# Editing a nanobody against an OmpA family protein

Our target was an OmpA family protein from Pseudenhygromyxa sp. WMMC2535, possibly just one domain of it.

Target sequence: MQVTAVVVDAGIIEACGIQSNNAYFDYDSAKLDPATRALLSEIADCFDDGPLAGEGLELIGHADPRGSDEYNLELGESRAQSVARVLIANGMSPTHVEVESQGEALAHEDPERWPEDRRVDVRLGS

Starting nanobody, numbered sequentially along the chain: QVQLVESGGGLVQVGGSLRLSCVVSGSVSNIVSVGWYRQAPGKRREMVADIFSDGYTFYAGSVKGRFTISRDNAKKTSYLQMNNVKPEDTGVYYCRLASDDSYWGQGTQVTVSS

Here is the predicted structure of the unmutated complex.
Amino acid sequence: MQVTAVVVDAGIIEACGIQSNNAYFDYDSAKLDPATRALLSEIADCFDDGPLAGEGLELIGHADPRGSDEYNLELGESRAQSVARVLIANGMSPTHVEVESQGEALAHEDPERWPEDRRVDVRLGS
Amino acid sequence: QVQLVESGGGLVQVGGSLRLSCVVSGSVSNIVSVGWYRQAPGKRREMVADIFSDGYTFYAGSVKGRFTISRDNAKKTSYLQMNNVKPEDTGVYYCRLASDDSYWGQGTQVTVSS
């Protein structure tokens, strides 16, 4: 089972006082490791009643280039939805969490970089 | 107007069981999840269990294996089955409906005594 990187925008890390850089989780969100849960809980608290209260956030799912465009678009969306579910479970309003997918659109050609493509980006929303 | 009403709280002995219910009234669309949270005196409110519209469930580590969240969509009701309760489970339990907004119940007290 592949792991997915959770890549948090530097602005969020700094504003929320988060000390971890990246986190990883299984695609099956029922098996999220404690570090990923802790990171997402800190983000949720920050946006709920902390320094970024009232702001929205955007989750962008990505995939490496193996498989069809349609499959990878759905995979990216599923990855982002898994992160969204954890944030919502930790108290964020669904209206403050936007989910998008880029599928393989930004994937690398070099297979050694495919782990970087298997990710969900966490960015401040507009 | 959306309202959530919790019931089933009360006094329960250590090792016992209790079942909480949350009935949703009013019209709600785009339900994302229904969850249970708790707050002990002087503590922050914490997630206990959450069940999403697609069936995904989450549990706090402290209750995993002892508590079970479920729902009956026809009755617009969520349940929290609390088994093998411990003193640290004492607190006010709140139901939360996550949709286009977050809706909270008024809470129901659970007190675990020895």
């Amino acid at each position: 089972m592949q792991v997915t990187a959770v890549v948090v925008d530097a602005g969020i890390i700094e504003a929320c006082g988060i000390q971890s850089n990246n986190a990883y989780f299984d695609y099956d969100s029922a098996k999220l490791d404690p570090a990923t849960r802790a990171l997402l809980s800190e983000i949720a608290d920050c946006f709920d009643d902390g320094p970024l209260a009232g702001e929205g956030l955007e989750l962008i799912g990505h995939a490496d280039p193996r498989g069809s465009d349609e499959y990878n678009l759905e995979l990216g969306e599923s990855r982002a939805q898994s992160v969204a579910r954890v944030l919502i479970a930790n108290g964020m309003s669904p209206t403050h969490v936007e989910v998008e997918s880029q599928g393989e659109a930004l994937a690398h050609e070099d297979p050694e970089r495919w782990p970087e493509d298997r990710r969900v980006d966490v960015r401040l929303g507009s | 107007q959306v309202q959530l009403v919790e019931s089933g709280g009360g006094l329960v002995q250590v090792g016992g069981s209790l079942r909480l219910s949350c009935v949703v009234s009013g019209s709600v669309s785009n339900i994302v999840s229904v969850g249970w949270y708790r707050q002990a005196p002087g503590k922050r409110r914490e997630m206990v269990a959450d069940i999403f519209s697609d069936g995904y469930t989450f549990y706090a580590g402290s209750v995993k294996g002892r508590f079970t969240i479920s729902r009956d969509n026809a009755k617009k009701t969520s349940y929290l089955q609390m088994n093998n309760v411990k003193p640290e489970d004492t607190g006010v339990y709140y139901c939360r409906l996550a949709s286009d907004d977050s809706y909270w119940g008024q809470g129901t007290q659970v007190t675990v005594s020895s």

All the structures and binding effects you will meet here were computed, not observed.

## Ser33 to Pro

Let's begin in the binder's CDR1, where Ser33 just grazed the target's Ile88. This mutant put proline there. The predicted effect on binding was strongly unfavorable, so the starting design remained our template, meaning the best design so far.

No reliable pose emerged. Proline restricts the backbone and lacks an amide hydrogen, so it may have distorted this stretch of the binder.

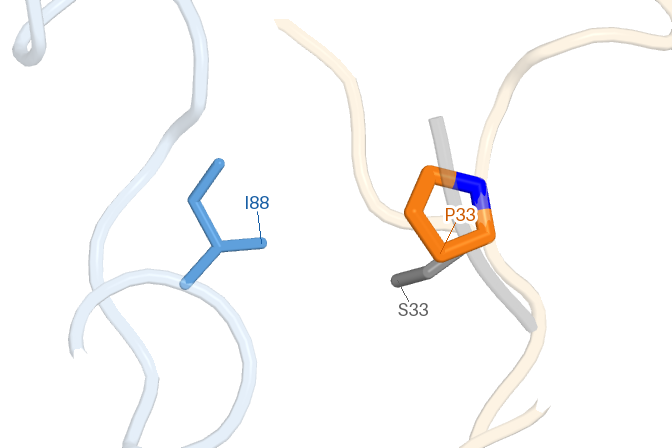
Ser33 to Pro, overlaid on the earlier pose near Ile88, with the old side chain gray, the new one orange and target residues blue. Dashes in these pictures mark polar contacts in a single prediction; the text goes by what most predictions agree on, which may be fewer bonds.

## Asp50 to Ser

In CDR2, the binder's Asp50 rested against the target's Ala89, and here it became serine. Due to this edit, the predicted interaction was reinforced, and the mutant became the template.

Serine only brushed Ala89, so added contact was hardly the reason. More likely, it helped to remove a charge from beside a methyl group that could offer it no partner.

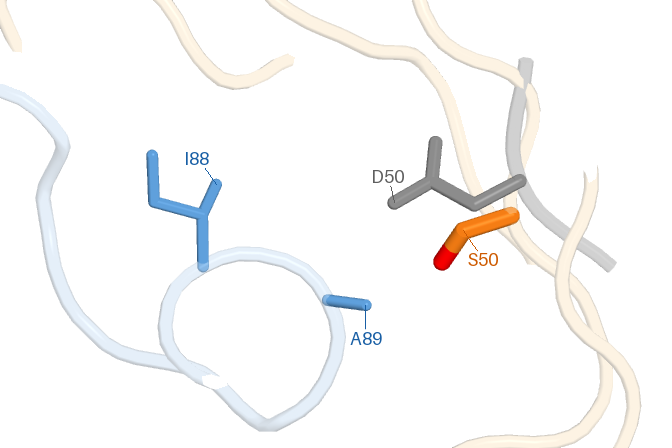
Asp50 to Ser, with the target's Ile88 and Ala89.

## Phe52 to Leu

Nearby, the binder's Phe52 lay across Arg85, Ile88 and Ala89 on a target helix. Engineered into the template, leucine was predicted to loosen binding severely, and we kept phenylalanine.

The mutant could not be placed with confidence. Leucine is hydrophobic too, so the broad, flat face of the ring probably mattered.

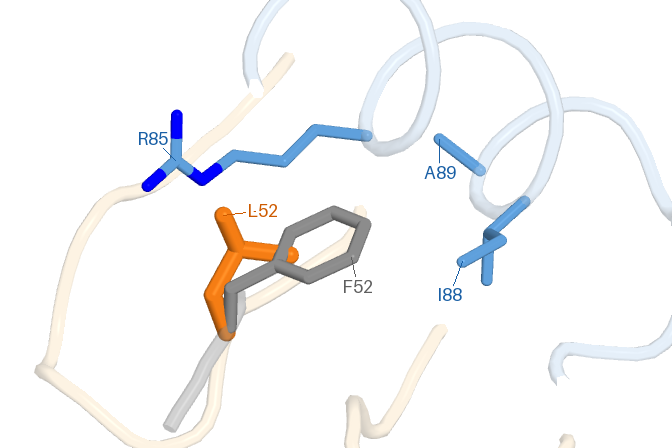
Phe52 to Leu, overlaid on the earlier pose beside the target's Arg85, Ile88 and Ala89.

## Arg96 to Tyr

Now look at CDR3. The binder's Arg96 hydrogen-bonded to the target's backbone at Ile88, Gly91 and Met92, where the helix gives way to a loop, and it leaned on Gly91. This edit made it tyrosine. The computed effect on binding was highly unfavorable, and the template stood.

There was no trustworthy pose. A rigid ring with one hydroxyl presumably could not replace arginine's fan of hydrogen-bond donors.

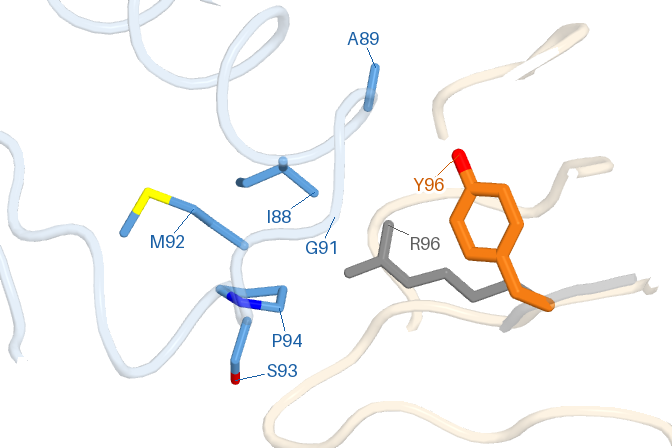
Arg96 to Tyr, overlaid on the earlier pose among target residues including Ile88, Gly91 and Met92.

## Arg96 to Ser

What about a small polar residue in place of that same arginine, with its bonds to the target's backbone? With serine, the predicted interaction was badly undermined, and Arg96 stayed.

Again, no dependable pose was found. Serine can donate a hydrogen bond, but it was probably far too short to reach those carbonyls.

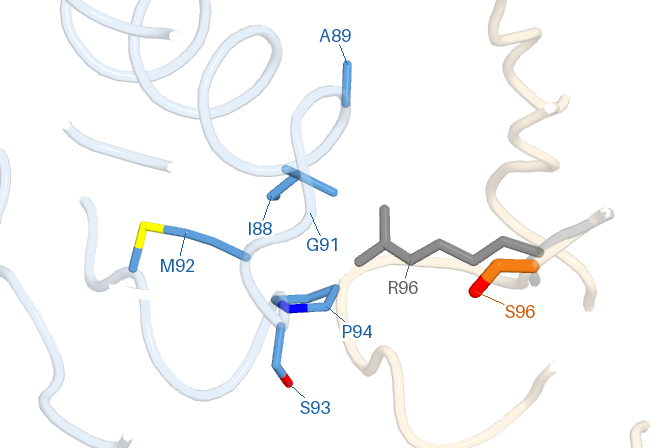
Arg96 to Ser, overlaid on the earlier pose among target residues including Ile88, Gly91 and Met92.

## Ser99 to Asp

Further along CDR3, the binder's Ser99 lightly touched the target's Pro94 and Thr95. Placed in the template, aspartate was expected to weaken binding greatly, so it was dropped.

Only a faint contact with Pro94 remained, which says little about so large a loss. One possibility is that a negative charge was costly next to the binder's own Asp100 and Asp101, facing a target rich in acidic residues.

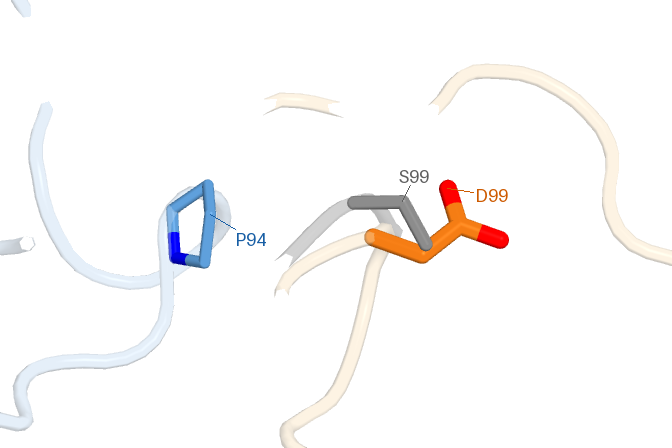
Ser99 to Asp, with the target's Pro94.

## Ser99 to Ala

This mutant swapped the same serine, on the fringe of the target's Pro94 and Thr95, for alanine. The predicted effect on binding was about neutral, and the template was unchanged.

Alanine kept those light touches, and elsewhere the binder's Tyr56 picked up the target's Ala30. The serine hydroxyl seemed dispensable, which suggests that aspartate's trouble lay in what it added.

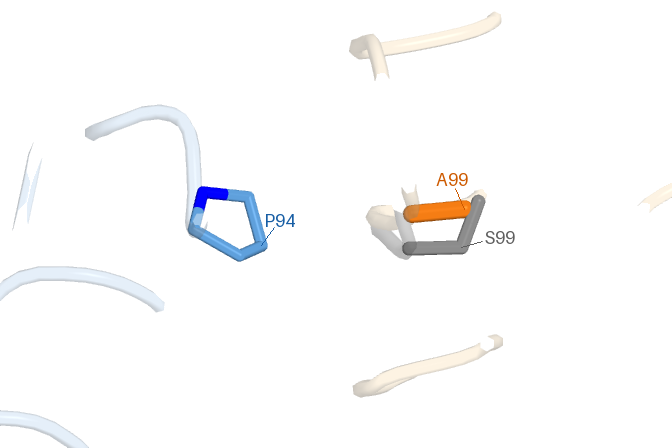
Ser99 to Ala, with the target's Pro94.

## Ser50 to Arg

Back in CDR2, the binder's Ser50, in glancing contact with the target's Ala89, became arginine. Due to this edit, the modelled interaction was severely undermined, and serine stayed.

No convincing pose came out. A long, charged side chain probably found neither room nor a partner against this part of the helix.

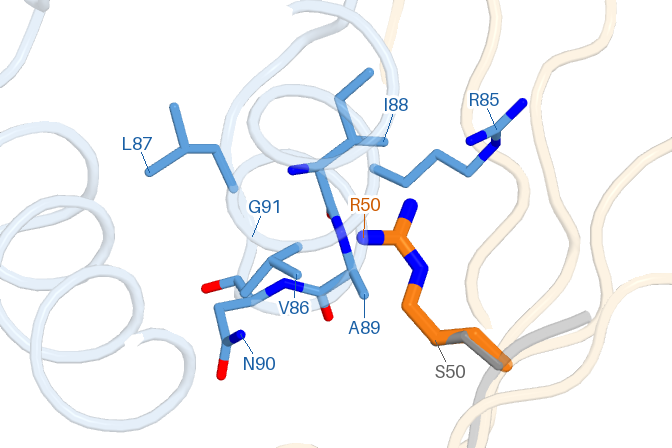
Ser50 to Arg, overlaid on the earlier pose beside the target's stretch from Arg85 to Gly91.

## Phe58 to Glu

The binder's Phe58, also in CDR2, sat against the target's Arg37, Arg85 and Val86. Engineered into the template, glutamate was predicted to tighten binding, and we carried it forward.

Glu58 formed a salt bridge with the target's Arg37 and lay against Ala89. Notice that the ring had been flanked by arginines. In such positive surroundings, a complementary charge was apparently worth more than aromatic packing.

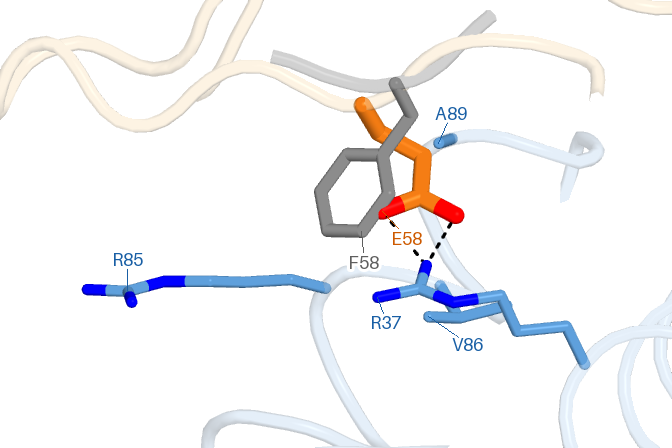
Phe58 to Glu, with the target's Arg37, Arg85, Val86 and Ala89.

## Arg96 to Lys

We returned to the binder's Arg96, hydrogen-bonded to the target's backbone at Ile88, Gly91 and Met92, this time with lysine. The computed effect on binding was unfavorable, and the template kept arginine.

Lysine lost those bonds and merely skimmed Gly91. Its length and charge may explain why a pose survived, unlike with tyrosine or serine. But bridging neighboring carbonyls seemed to require arginine's flat guanidinium group.

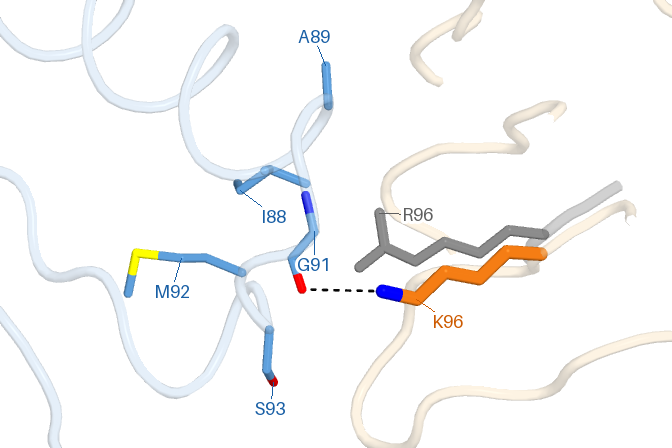
Arg96 to Lys, with target residues including Ile88, Gly91 and Met92.

## Ser53 to Thr

The binder's Ser53, in CDR2, had no lasting contact with the target. With threonine there, the predicted interaction was essentially undisturbed, and the edit was not adopted at this point.

Threonine made no steady contact either, so its extra methyl presumably had nothing on the target to engage.

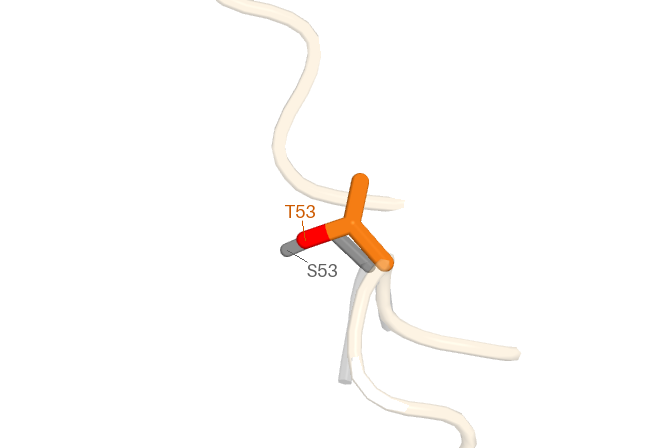
Ser53 to Thr, with no target residue close enough to be drawn.

## Val32 to Thr

In CDR1, the binder's Val32 nestled against the target's Ile88 and Pro94. Introduced into the template, threonine was predicted to preserve binding, and with no clear gain, valine stayed.

Threonine met the same partners. These side chains have nearly the same branched shape, so fit probably counted for more here than being strictly nonpolar.

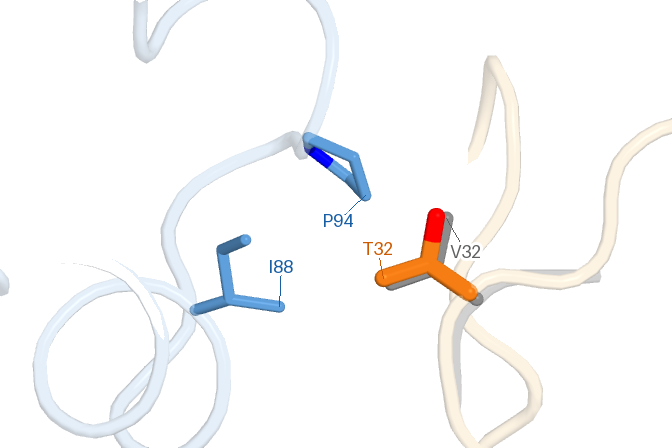
Val32 to Thr, with the target's Ile88 and Pro94.

## Ser50 to Val and Ser53 to Thr

This mutant combined two CDR2 edits. Ser50, which in the current template rested on the target's Ala89, became valine, and Ser53, still without a steady target partner, became threonine. The predicted effect on binding was favorable, and both edits entered the template.

Val50 sat on Ala89, while Thr53 remained out of contact. Because Ser53 to Thr had been neutral alone, valine was the likelier cause, though it was never tried by itself. A compact nonpolar side chain is a natural match for alanine's methyl group.

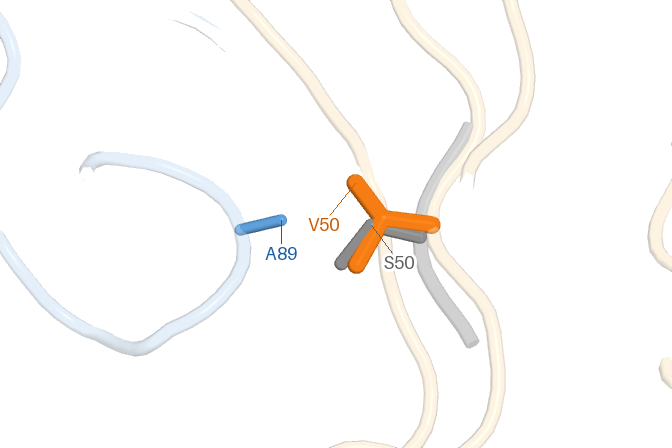
Ser50 to Val, with the target's Ala89.

## Val50 to Ile

Next, the binder's Val50, seated on the target's Ala89, grew by one carbon to isoleucine. Due to this edit, the predicted interaction was sharply undermined, and we held on to valine.

Ile50 still met Ala89, and the binder's Met47 now did too. However, the binder's Val32 lost the target's Ile88, and its Glu58 lost Ala89. The extra bulk probably shifted the surrounding interface. Taken with aspartate, serine and arginine, this pointed to a tight space suited to small, uncharged residues.

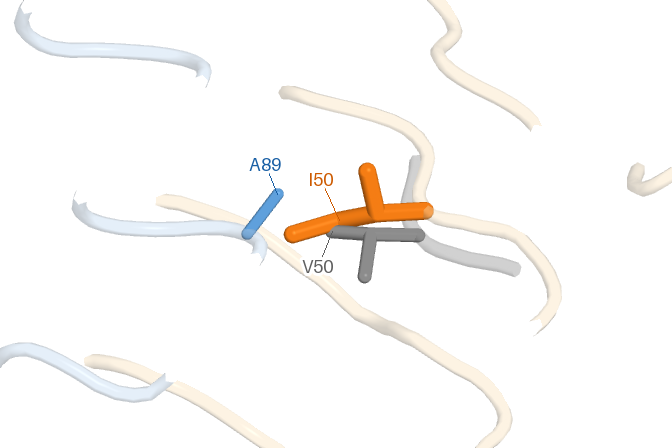
Val50 to Ile, with the target's Ala89.

## Asp100 to Met

In CDR3, the binder's Asp100 lay against the target's Thr95. Engineered into the template, methionine was expected to loosen binding, so aspartate remained.

Methionine also lay against Thr95, and the contacts did not explain the loss. Perhaps a flexible, greasy chain was a poorer match for this polar neighbor.

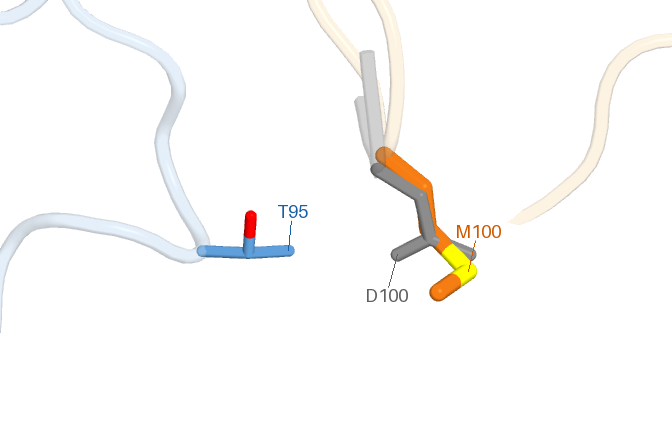
Asp100 to Met, with the target's Thr95.

## Tyr56 to Phe and Ser99 to Thr

Here the binder's Tyr56, in CDR2 against the target's Arg85, became phenylalanine. Alongside it, Ser99, which skirted the target's Ser93, Pro94 and Thr95, became threonine. Together they were computed to be about neutral for binding, and neither was kept.

Phe56 stayed on Arg85, while Thr99 only grazed Pro94. Neither the tyrosine hydroxyl nor serine in particular looked essential, although opposing effects could have cancelled.

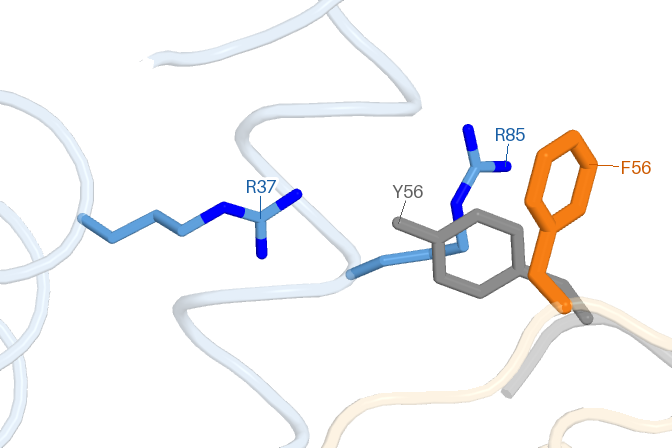
Tyr56 to Phe, with the target's Arg37 and Arg85.

## Asp101 to Ser

The binder's Asp101, in CDR3, had no consistent target contact, and this mutant made it serine. The predicted interaction was largely undisturbed, and the template stayed as it was.

Ser101 brushed the target's Ser93, while the binder's Asp100 lost its contact with Thr95. These shifts at the rim apparently mattered little overall.

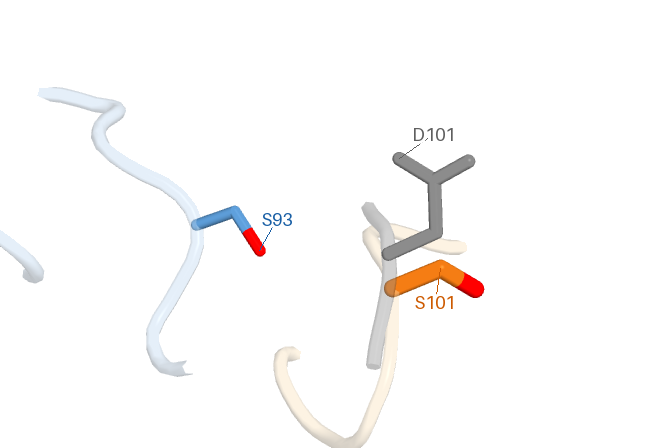
Asp101 to Ser, with the target's Ser93.

## The resulting design

So where did we end up? The best design carried Asp50 to Val, by way of serine, together with Ser53 to Thr and Phe58 to Glu. It was predicted to bind far better than the start, with moderate confidence in the modelled interface.

Final nanobody: QVQLVESGGGLVQVGGSLRLSCVVSGSVSNIVSVGWYRQAPGKRREMVAVIFTDGYTEYAGSVKGRFTISRDNAKKTSYLQMNNVKPEDTGVYYCRLASDDSYWGQGTQVTVSS

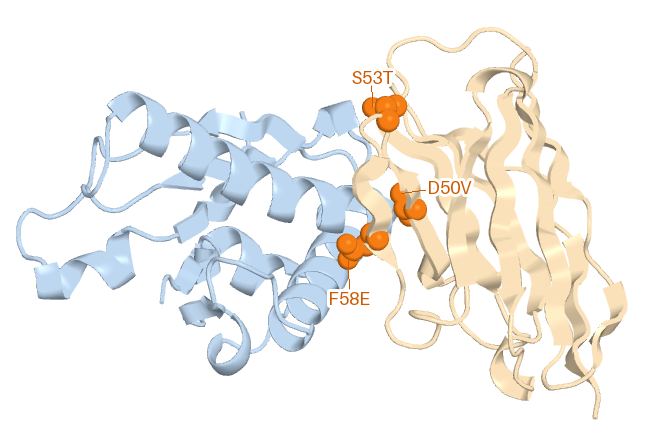
The whole final complex, with the target pale blue, the binder pale orange and side chains that differ from the start as orange spheres.

## What this target wants from a binder

The modelled interface centered on the target's helix around Arg85, Ile88 and Ala89, and the residues just beyond it. The predictions favored arginine at binder position 96 to bond with the backbone there, and phenylalanine at 52 to cover the helix. At 50, facing Ala89, they favored a small, uncharged side chain, with valine in the best design. At 32, either valine or threonine fitted against Ile88 and Pro94.

Around that core, the predictions favored complementary charge, most clearly the binder's Glu58 opposite the target's Arg37. The binder's Asp54 paired with the target's Arg85, and its framework Arg44 with Asp45 and Asp49. The binder's Tyr37 hydrogen-bonded to the backbone of Ala89, and its Ala98 rested on Pro94. Those last four binder positions were never edited, so their importance was untested.

The predictions left some freedom at binder positions 53 and 101, and allowed small neutral residues at 99 and either aromatic ring tried at 56. They argued against proline at 33, charge or anything bulkier than valine at 50, leucine at 52, aspartate at 99 and methionine at 100. And they disfavored every replacement tried for Arg96, even lysine.